# Editing a nanobody against a bromodomain

The binder covered a surface of helices and loops on a bromodomain-containing protein from Amniota. It was a nanobody of 126 residues, numbered here sequentially along the chain, as is the target, and not by an antibody scheme.

Target sequence: MELQLTPFTVLLRSVLDQLQEKDSARIFAQPVNLKEVPDYLDHIKHPMDFSTMRKRLDAQGYKNLSEFEEDFNLIIDNCMKYNAKDTIFYRAAVRLRDQGGVNQVLEVLKKKVQH

Starting design: QVQLVESGGGSVQAGGSLRLSCAASGNTFSIKLSGWFRQAPGKEREGVAALLQRGGEAYYADSVKGRFTVSLDNAKNTVYLQMNSLKPEDTALYYCAALLTLHRNLRIFDDNYDYWGQGTQVTVSA

Backbone model:
């Protein structure tokens, strides 16, 4: 009993894998632990992380690239909102943002297919 | 429970190089951030360099940027500090430190690390 995956879902999985590779310290791999950060939801209304994106992707819950990109940007924006600029987590979000977004990963994948 | 042992300190003339080592033992898989700090006589201890154990991202104090490099040998559980173009103002007791938990709003050179080495002296003569 295998889940059926569309070509779009397969493409997004490749994009997600490439984006998560840029988070080499796996800072964004799992949801923020609300027991460790009890005030988090007072500041952040839409938590997001790579594991949550992967669950939604596996359930074919992304209708288009824009919805996928919105969730990725939430990972970055939430971190930069909650953490101060001179902290480890804030700088990790800046690096993830600066290493490229969804469109830049798509361009890399396009080049690999042409070769 | 982690133990850290520094080595590689010594005396060197200005412009010279030294490589410090920080050998970790015990529960080394729990280390998330390695830090190098230094303290000169009569001064507060200051952060010098830090290294995320996973992913290898490194951070440097402005005073050493471009001259010092932090690195990790996972097989030996040893963190290195390569110090080039040494200046007399680099003279200090150098400590390595290990942090087991990355928490929100953790400042890069906050010295509230869980485990510390004994320190190794670096002396740079003019």
């Amino acid at each position: 009993m295998e889940l059926q995956l569309t070509p779009f879902t397969v493409l997004l999985r490749s994009v997600l894998d490439q984006l998560q590779e840029k988070d080499s310290a796996r800072i964004f791999a799992q949801p923020v632990n609300l027991k460790e950060v009890p005030d988090y939801l007072d500041h952040i209304k839409h938590p997001m992380d790579f594991s949550t994106m992967r669950k939604r992707l596996d359930a074919q819950g992304y209708k288009n690239l824009s919805e996928f990109e919105e969730d990725f940007n939430l990972i970055i924006d939430n971190c930069m909102k909650y953490n101060a600029k001179d902290t480890i987590f804030y700088r990790a979000a800046v690096r993830l943002r600066d290493q490229g977004g969804v469109n830049q990963v798509l361009e890399v994948l396009k080049k690999k297919v042409q070769h | 429970q982690v133990q850290l042992v520094e080595s590689g300190g010594g005396s060197v003339q200005a412009g010279g190089s030294l490589r410090l080592s920080c050998a970790a033992s015990g529960n080394t898989f729990s280390i998330k951030l390695s830090g190098w700090f230094r303290q000169a006589p009569g001064k507060e201890r200051e952060g010098v360099a830090a290294l995320l154990q996973r992913g290898g991202e490194a951070y440097y104090a402005d005073s050493v940027k471009g001259r010092f490099t932090v690195s990790l040998d996972n097989a030996k559980n040893t963190v290195y500090l390569q110090m080039n173009s040494l200046k007399p103002e680099d003279t200090a007791l150098y400590y390595c430190a290990a942090l087991l938990t990355l928490h929100r709003n953790l400042r890069i050179f906050d010295d509230n690390y869980d485990y510390w080495g004994q320190g190794t002296q670096v002396t740079v003569s003019a």

On the target, the helices supplied Tyr82, Ile88, Phe89, Arg91, Ala92 and Arg95, and the loops supplied Ser24 to Ile27, Val32, Val37, Asn83, Ala84, Asp86 and Thr87. The binder's CDR2 lay against the Ala25, Ile88 and Arg95 side of this surface, and its CDR3 ran from Val37 and Phe89 past Asn83 to Arg91.

No affinities were measured; every structure and outcome here is a prediction. Each variant was built on the working design, the best up to that point, and compared with it.

## 1. G56D

Predicted binding after G56D was weaker, and the edit was dropped. Position 56 in CDR2 made no stable target contact as either glycine or aspartate. The contacts did not explain the loss, though the loop may have needed glycine's backbone freedom.

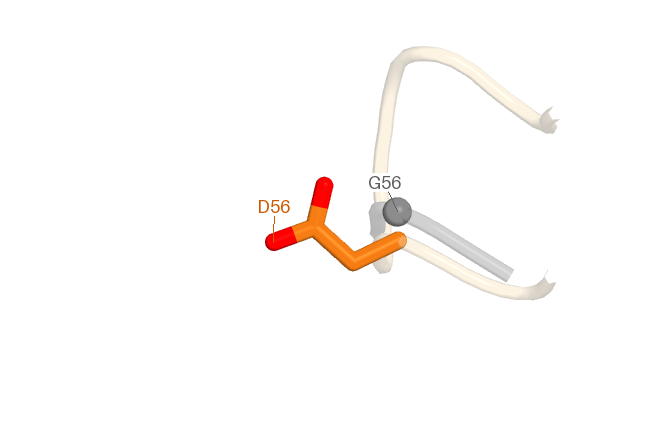
G56D, with no target residue near enough to draw; close-ups show the old side chain in gray, the new in orange and target residues in blue. The close-ups each come from a single predicted structure, whose polar contacts are dashed; only those that persist from model to model count as bonds in the text.

## 2. L52F

The L52F variant's modelled binding underperformed the working design, so Leu52 stayed. In CDR2, leucine had rested on target Ile88. Phenylalanine also reached target Ala25 and Ile27, and binder Arg104 picked up target Val32. The broader contact did not pay, perhaps because the rigid ring fitted less comfortably.

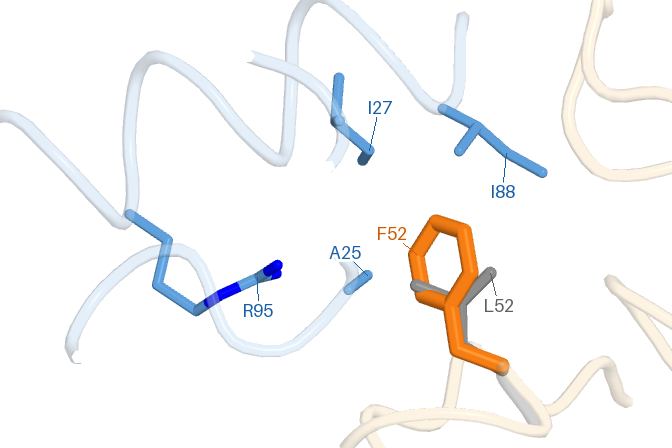
L52F beside target Ala25, Ile27, Ile88 and Arg95.

## 3. L52A, R54L and N105Y

Predicted binding, given L52A, R54L and N105Y, dropped sharply, and none was kept. No reliable pose emerged. Previously, binder Leu52 had met target Ile88, binder Arg54 had lain against target Ala25 and Arg26, and Asn105 in CDR3 had hydrogen-bonded to target Asn83 and Ala84. The loss could not be assigned to any one edit.

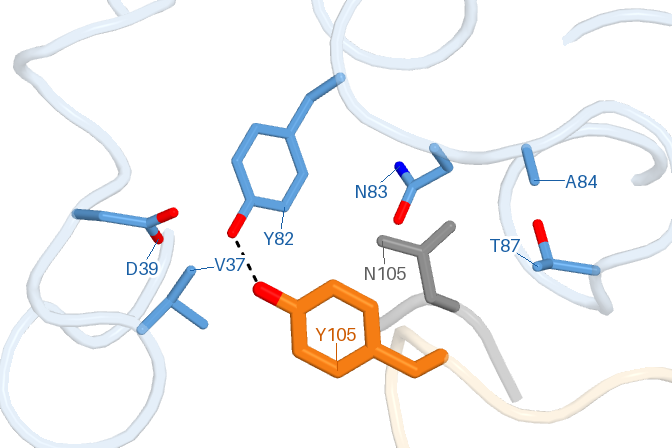
N105Y with target Val37, Tyr82, Asn83 and Ala84 among its neighbors.

## 4. E57D

In the model, E57D appeared to leave the binder no better or worse at binding, and Glu57 stayed. The shorter acid in CDR2 preserved both the packing and the salt bridge with target Arg95. Elsewhere, binder Arg107 lost its packing and salt bridge with target Asp86, at no evident net cost.

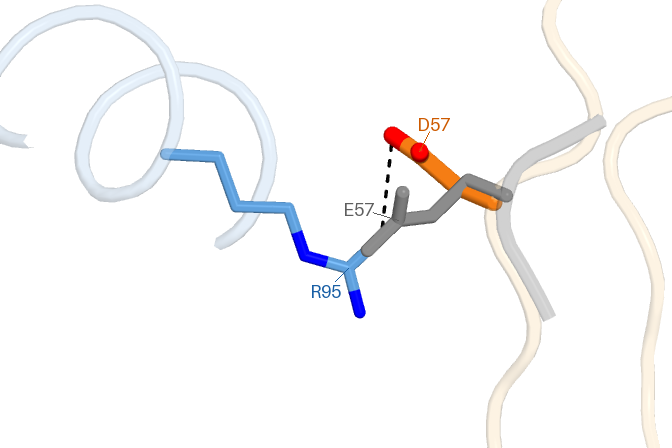
E57D next to target Arg95.

## 5. R54Y and R104L

R54Y with R104L was predicted to enhance affinity, and this variant became the working design. Tyr54 only grazed target Ser24 and Ala25, but it removed a positive charge from beside target Arg26. In CDR3, Leu104 kept the arginine's contacts with target Val37, Tyr82 and Phe89 and added Val32 and Tyr40. That largely nonpolar pocket plausibly preferred an uncharged occupant, although this variant alone could not separate the edits.

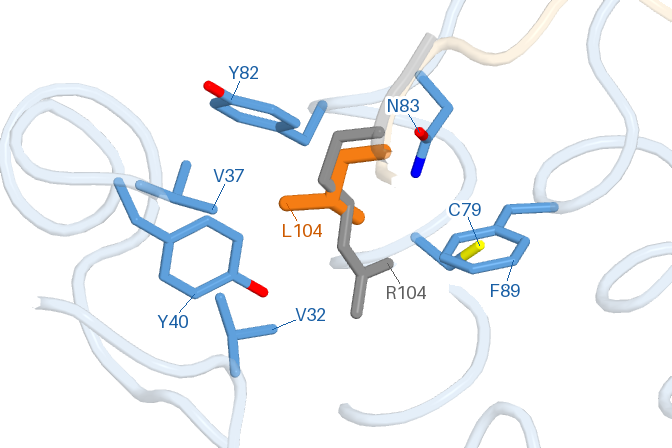
R104L among target Val32, Val37, Tyr40, Tyr82 and Phe89.

## 6. L52R, Y54F and G55F

Computed binding after L52R, Y54F and G55F was much weaker, and all were discarded. The original CDR2 residues had made only light contact, around target Ser24, Ala25 and Ile88, and the variant could not be placed with confidence. A charge near target Ile88 or a ring in place of glycine might have disrupted the fit.

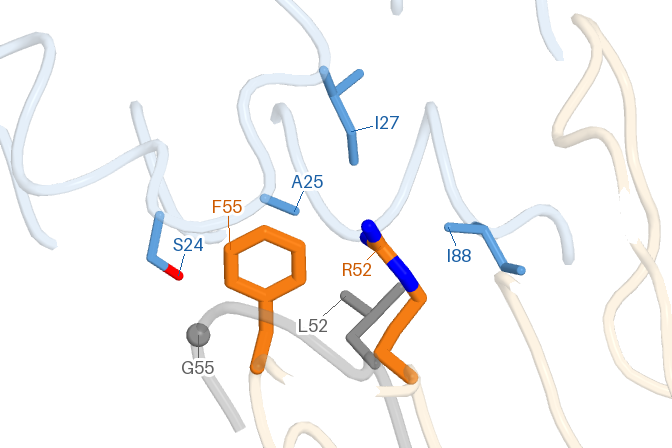
L52R and G55F near target Ser24, Ala25, Ile27 and Ile88.

## 7. L104R

The L104R variant's predicted binding fell far short of the working design, so Leu104 stayed. Arginine still met target Val37, Tyr82 and Phe89 but gave up Val32 and Tyr40. With binder Tyr54 unchanged, this reversal isolated position 104 and suggested that leucine had driven the gain in variant 5, possibly by sparing the cost of burying a charge.

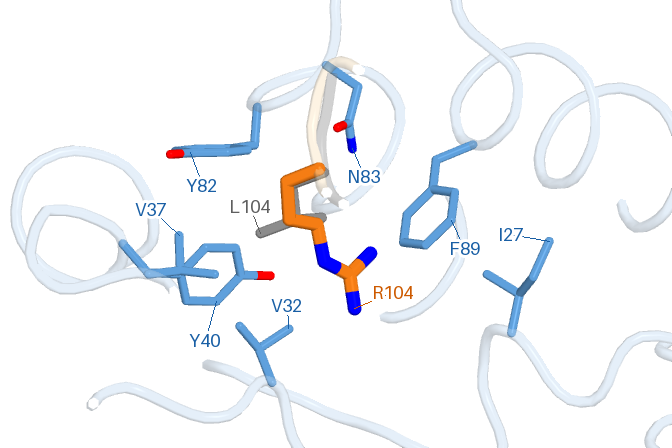
L104R among target Val32, Val37, Tyr40, Tyr82 and Phe89.

## 8. G55Q

With G55Q, modelled binding dropped steeply, and the glycine was retained. Binder Gly55 had just brushed target Ser24, whereas glutamine hydrogen-bonded to target Arg95. In CDR3, however, Asn105 lost its packing on target Asn83, and Arg107 lost its packing on target Asp86. The new bond may have come at the price of unsettling the other loop.

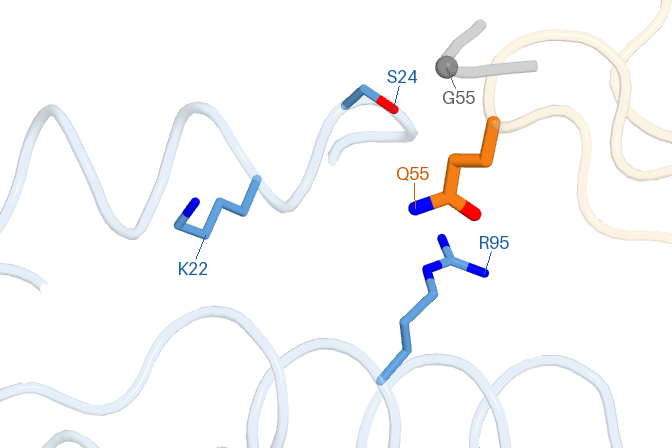
G55Q near target Lys22, Ser24 and Arg95.

## 9. Y59F, L104I and L106V

In the model, Y59F, L104I and L106V together left the binder far worse at binding, and none was carried forward. Position 59 in CDR2 shifted from target Ile88 to Arg91. Binder Ile104 kept the pocket contacts and added target Asn83. Val106 in CDR3 held its backbone hydrogen bond to target Ile88 but no longer packed against it. Thinner coverage of Ile88 was a plausible cause, though no edit was tested separately.

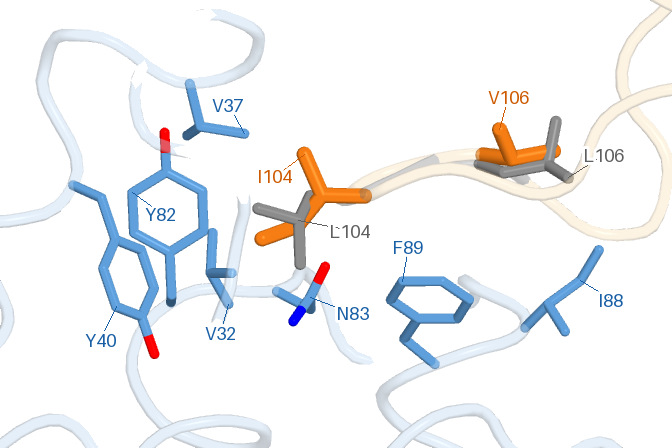
L104I and L106V with target Val37, Tyr82, Asn83, Ile88 and Phe89.

## 10. L104Q

L104Q was predicted to be affinity-enhancing and entered the working design. Glutamine gave up target Val32 and Tyr40, still packed against Val37, Tyr82 and Phe89, and formed a hydrogen bond to target Asn83. The pocket seemed to reward a neutral side chain that could both lie along its nonpolar walls and satisfy this polar group.

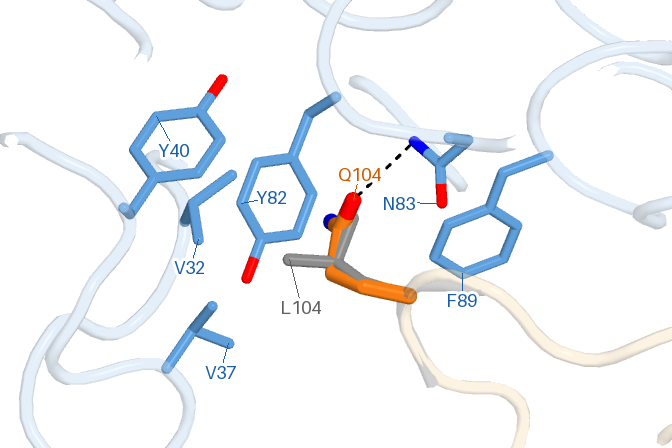
L104Q with target Val37, Tyr82, Asn83 and Phe89.

## 11. N105D and R107Y

Predicted binding after N105D and R107Y was much weaker, and both were dropped. Binder Asn105 had hydrogen-bonded to the backbone of target Tyr82 and Ala84 and, through its own backbone, to target Asn83. Binder Arg107 had formed a salt bridge with target Asp86. The pose changed, and neither replacement held a stable contact. Aspartate lacks asparagine's side-chain donor, which may have mattered, but the edits were confounded.

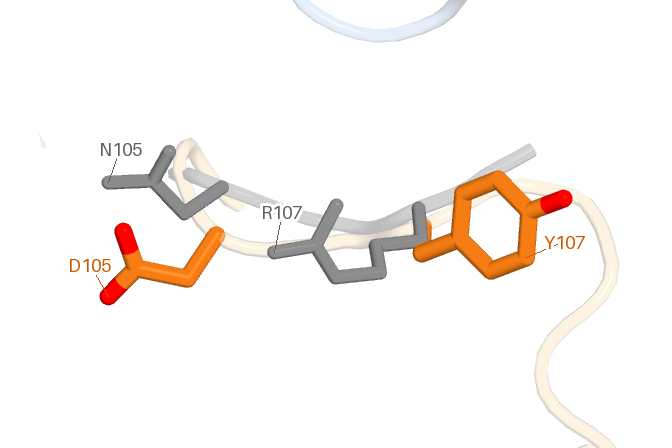
N105D and R107Y, with the old binder overlaid on the new pose and no target residue near enough to draw.

## 12. N105S

The N105S variant's computed binding greatly underperformed the working design, so Asn105 stayed. Serine retained the backbone hydrogen bond to target Asn83 but lost the packing there and the bonds to the backbone of target Tyr82 and Ala84. This single edit pointed to the asparagine side chain as an anchor that a short hydroxyl could not replace.

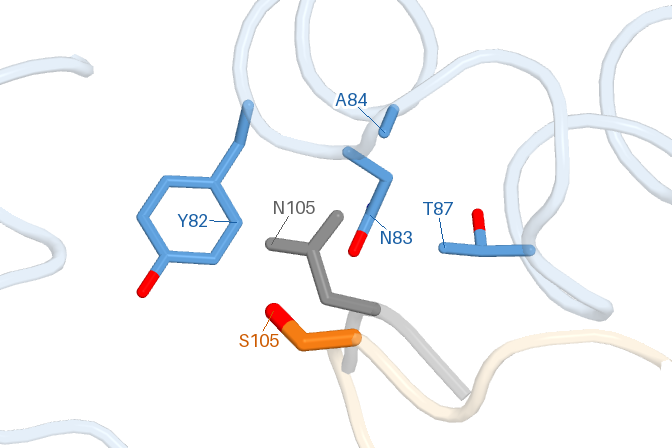
N105S beside target Tyr82, Asn83, Ala84 and Thr87.

## 13. Y54R, E57I and H103Y

Predicted binding, given Y54R, E57I and H103Y, rose, and all three joined the working design. Position 54 moved from target Ser24 back to Ala25 and Arg26, despite the like charge. Binder Ile57 packed on target Arg95 without the former salt bridge, probably using that arginine's nonpolar stem. Position 103 in CDR3 skimmed target Phe89 before and after, and binder Leu52 settled against target Ile88. No edit could be credited alone, but the salt bridge was evidently dispensable.

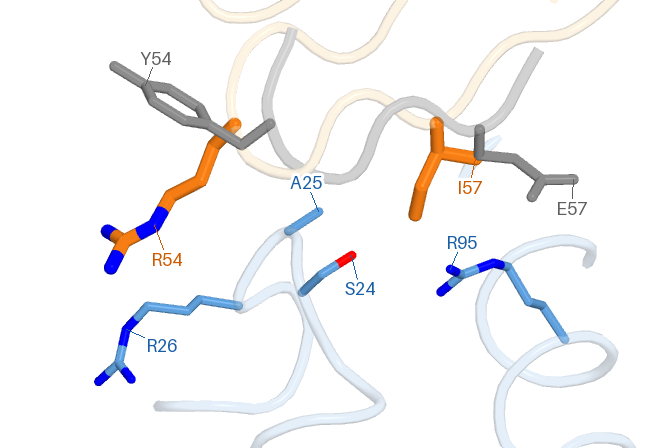
Y54R and E57I with target Ser24, Ala25, Arg26 and Arg95.

## 14. R107P

In the model, R107P left binding about where it was, and the edit was not adopted. By now binder Arg107 only brushed target Asp86 and Thr87. Proline did the same and also grazed target Ile88, suggesting that the position needed neither charge nor length.

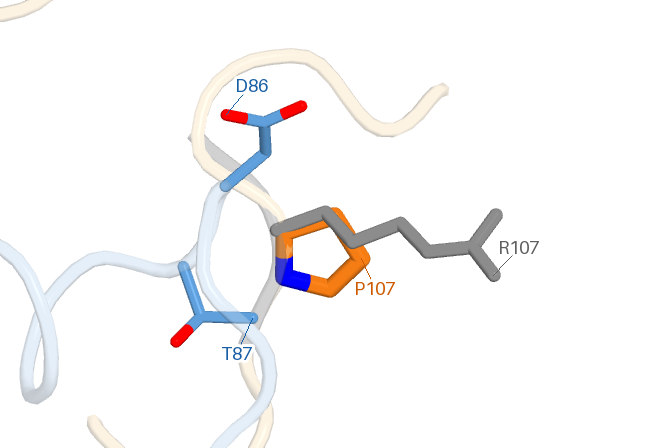
R107P beside target Asp86 and Thr87.

## 15. R107K

R107K was predicted to be affinity-neutral, and Arg107 remained. Lysine kept the charge and the faint contact with target Asp86 and Thr87, adding a light touch on Ile88. Its resemblance to the proline result fitted a peripheral position.

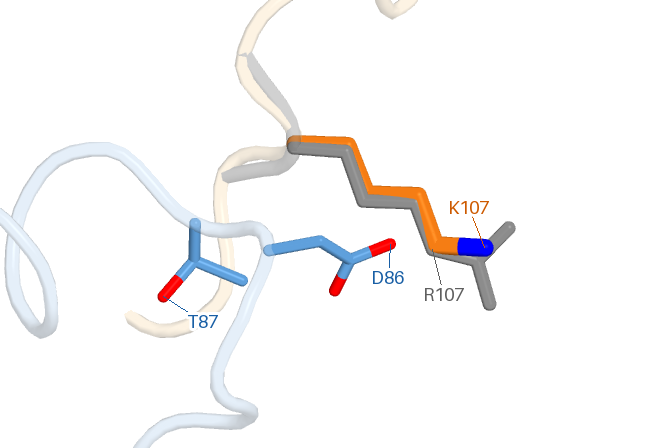
R107K beside target Asp86 and Thr87.

## 16. Y103F

Modelled binding after Y103F was essentially the same, so Tyr103 stayed. Either ring made only marginal contact with target Phe89, and the hydroxyl appeared to contribute little.

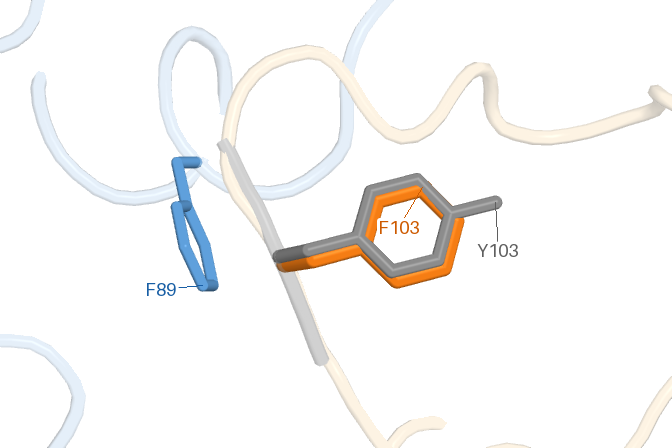
Y103F near target Phe89.

## 17. L33F and N105L

The variant with L33F and N105L lagged far behind the working design in predicted binding and was set aside. Position 33 in CDR1 stayed against target Ile88, but binder Leu52 and Tyr59 lost it. Binder Leu52 met target Ala25 instead, and binder Gln104 gained target Val32. Binder Leu105 packed on target Tyr82 and Asn83 and kept its backbone bond, but could not hydrogen-bond to the backbone of Tyr82 and Ala84. That echoed N105S, although crowding by the new ring may also have contributed.

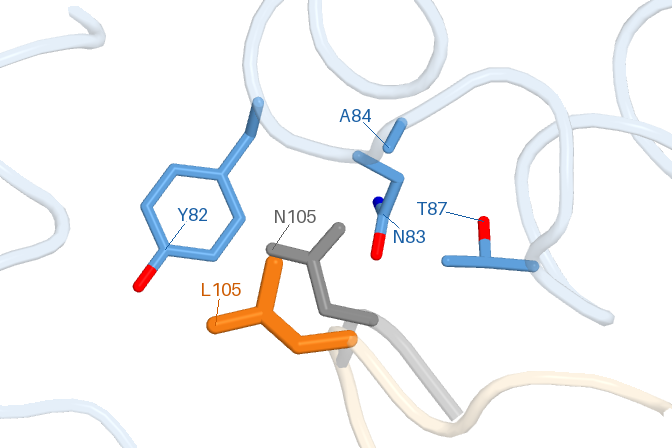
N105L beside target Tyr82, Asn83, Ala84 and Thr87.

## 18. I57D and L102F

Computed binding, given I57D and L102F, fell heavily, and neither was kept. Binder Asp57 restored a salt bridge to target Arg95, Phe102 in CDR3 added target Ile27 to its Phe89 contact, and binder Arg54 gained a hydrogen bond to the backbone of target Ser24. Meanwhile, binder Ile108 lost its backbone hydrogen bond to target Asp86 and its packing on Asp86 and Thr87. A displaced CDR3 may have outweighed the additions, though the responsible edit was not isolated.

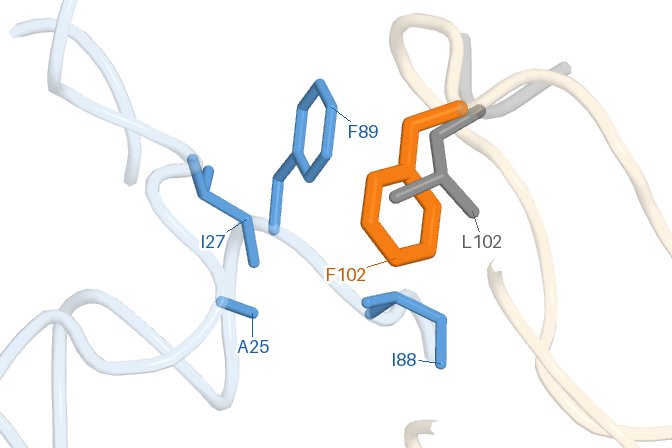
L102F among target Ala25, Ile27, Ile88 and Phe89.

## The final design

Variant 13 was the best overall. It differed from the start by E57I, H103Y and R104Q, had a confidently modelled interface, and was predicted to bind far better.

Final design: QVQLVESGGGSVQAGGSLRLSCAASGNTFSIKLSGWFRQAPGKEREGVAALLQRGGIAYYADSVKGRFTVSLDNAKNTVYLQMNSLKPEDTALYYCAALLTLYQNLRIFDDNYDYWGQGTQVTVSA

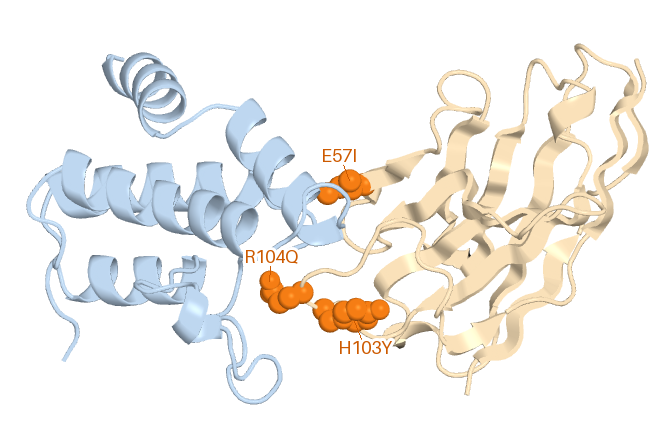
The final complex, with the target in pale blue, the binder in pale orange and the side chains changed from the start as orange spheres.

## What this target wants from a binder

The predictions favored neutral amides at the heart of CDR3. Binder Gln104 lay against target Val37, Tyr82 and Phe89 while hydrogen-bonding to Asn83; leucine served less well, and arginine much less well than leucine. Binder Asn105 bonded to the backbone of target Tyr82 and Ala84, and every variant that replaced it fared far worse.

The favored design also surrounded target Ile88 with binder Leu33, Leu52, Tyr59, Leu106 and Ile108, and set binder Leu102 on target Phe89. Backbone hydrogen bonds tied binder Leu106 to target Ile88 and binder Ile108 to target Asp86. Salt bridges seemed optional: isoleucine at binder position 57 sufficed against target Arg95, position 107 accepted proline or lysine, and position 103 accepted tyrosine or phenylalanine.

The predictions argued against a charge at binder position 104, replacing Asn105, enlarging Leu52, or adding side chains at Gly55 and Gly56. Extra contacts were a poor guide, particularly when they came with a loss of CDR3's existing hold on the target.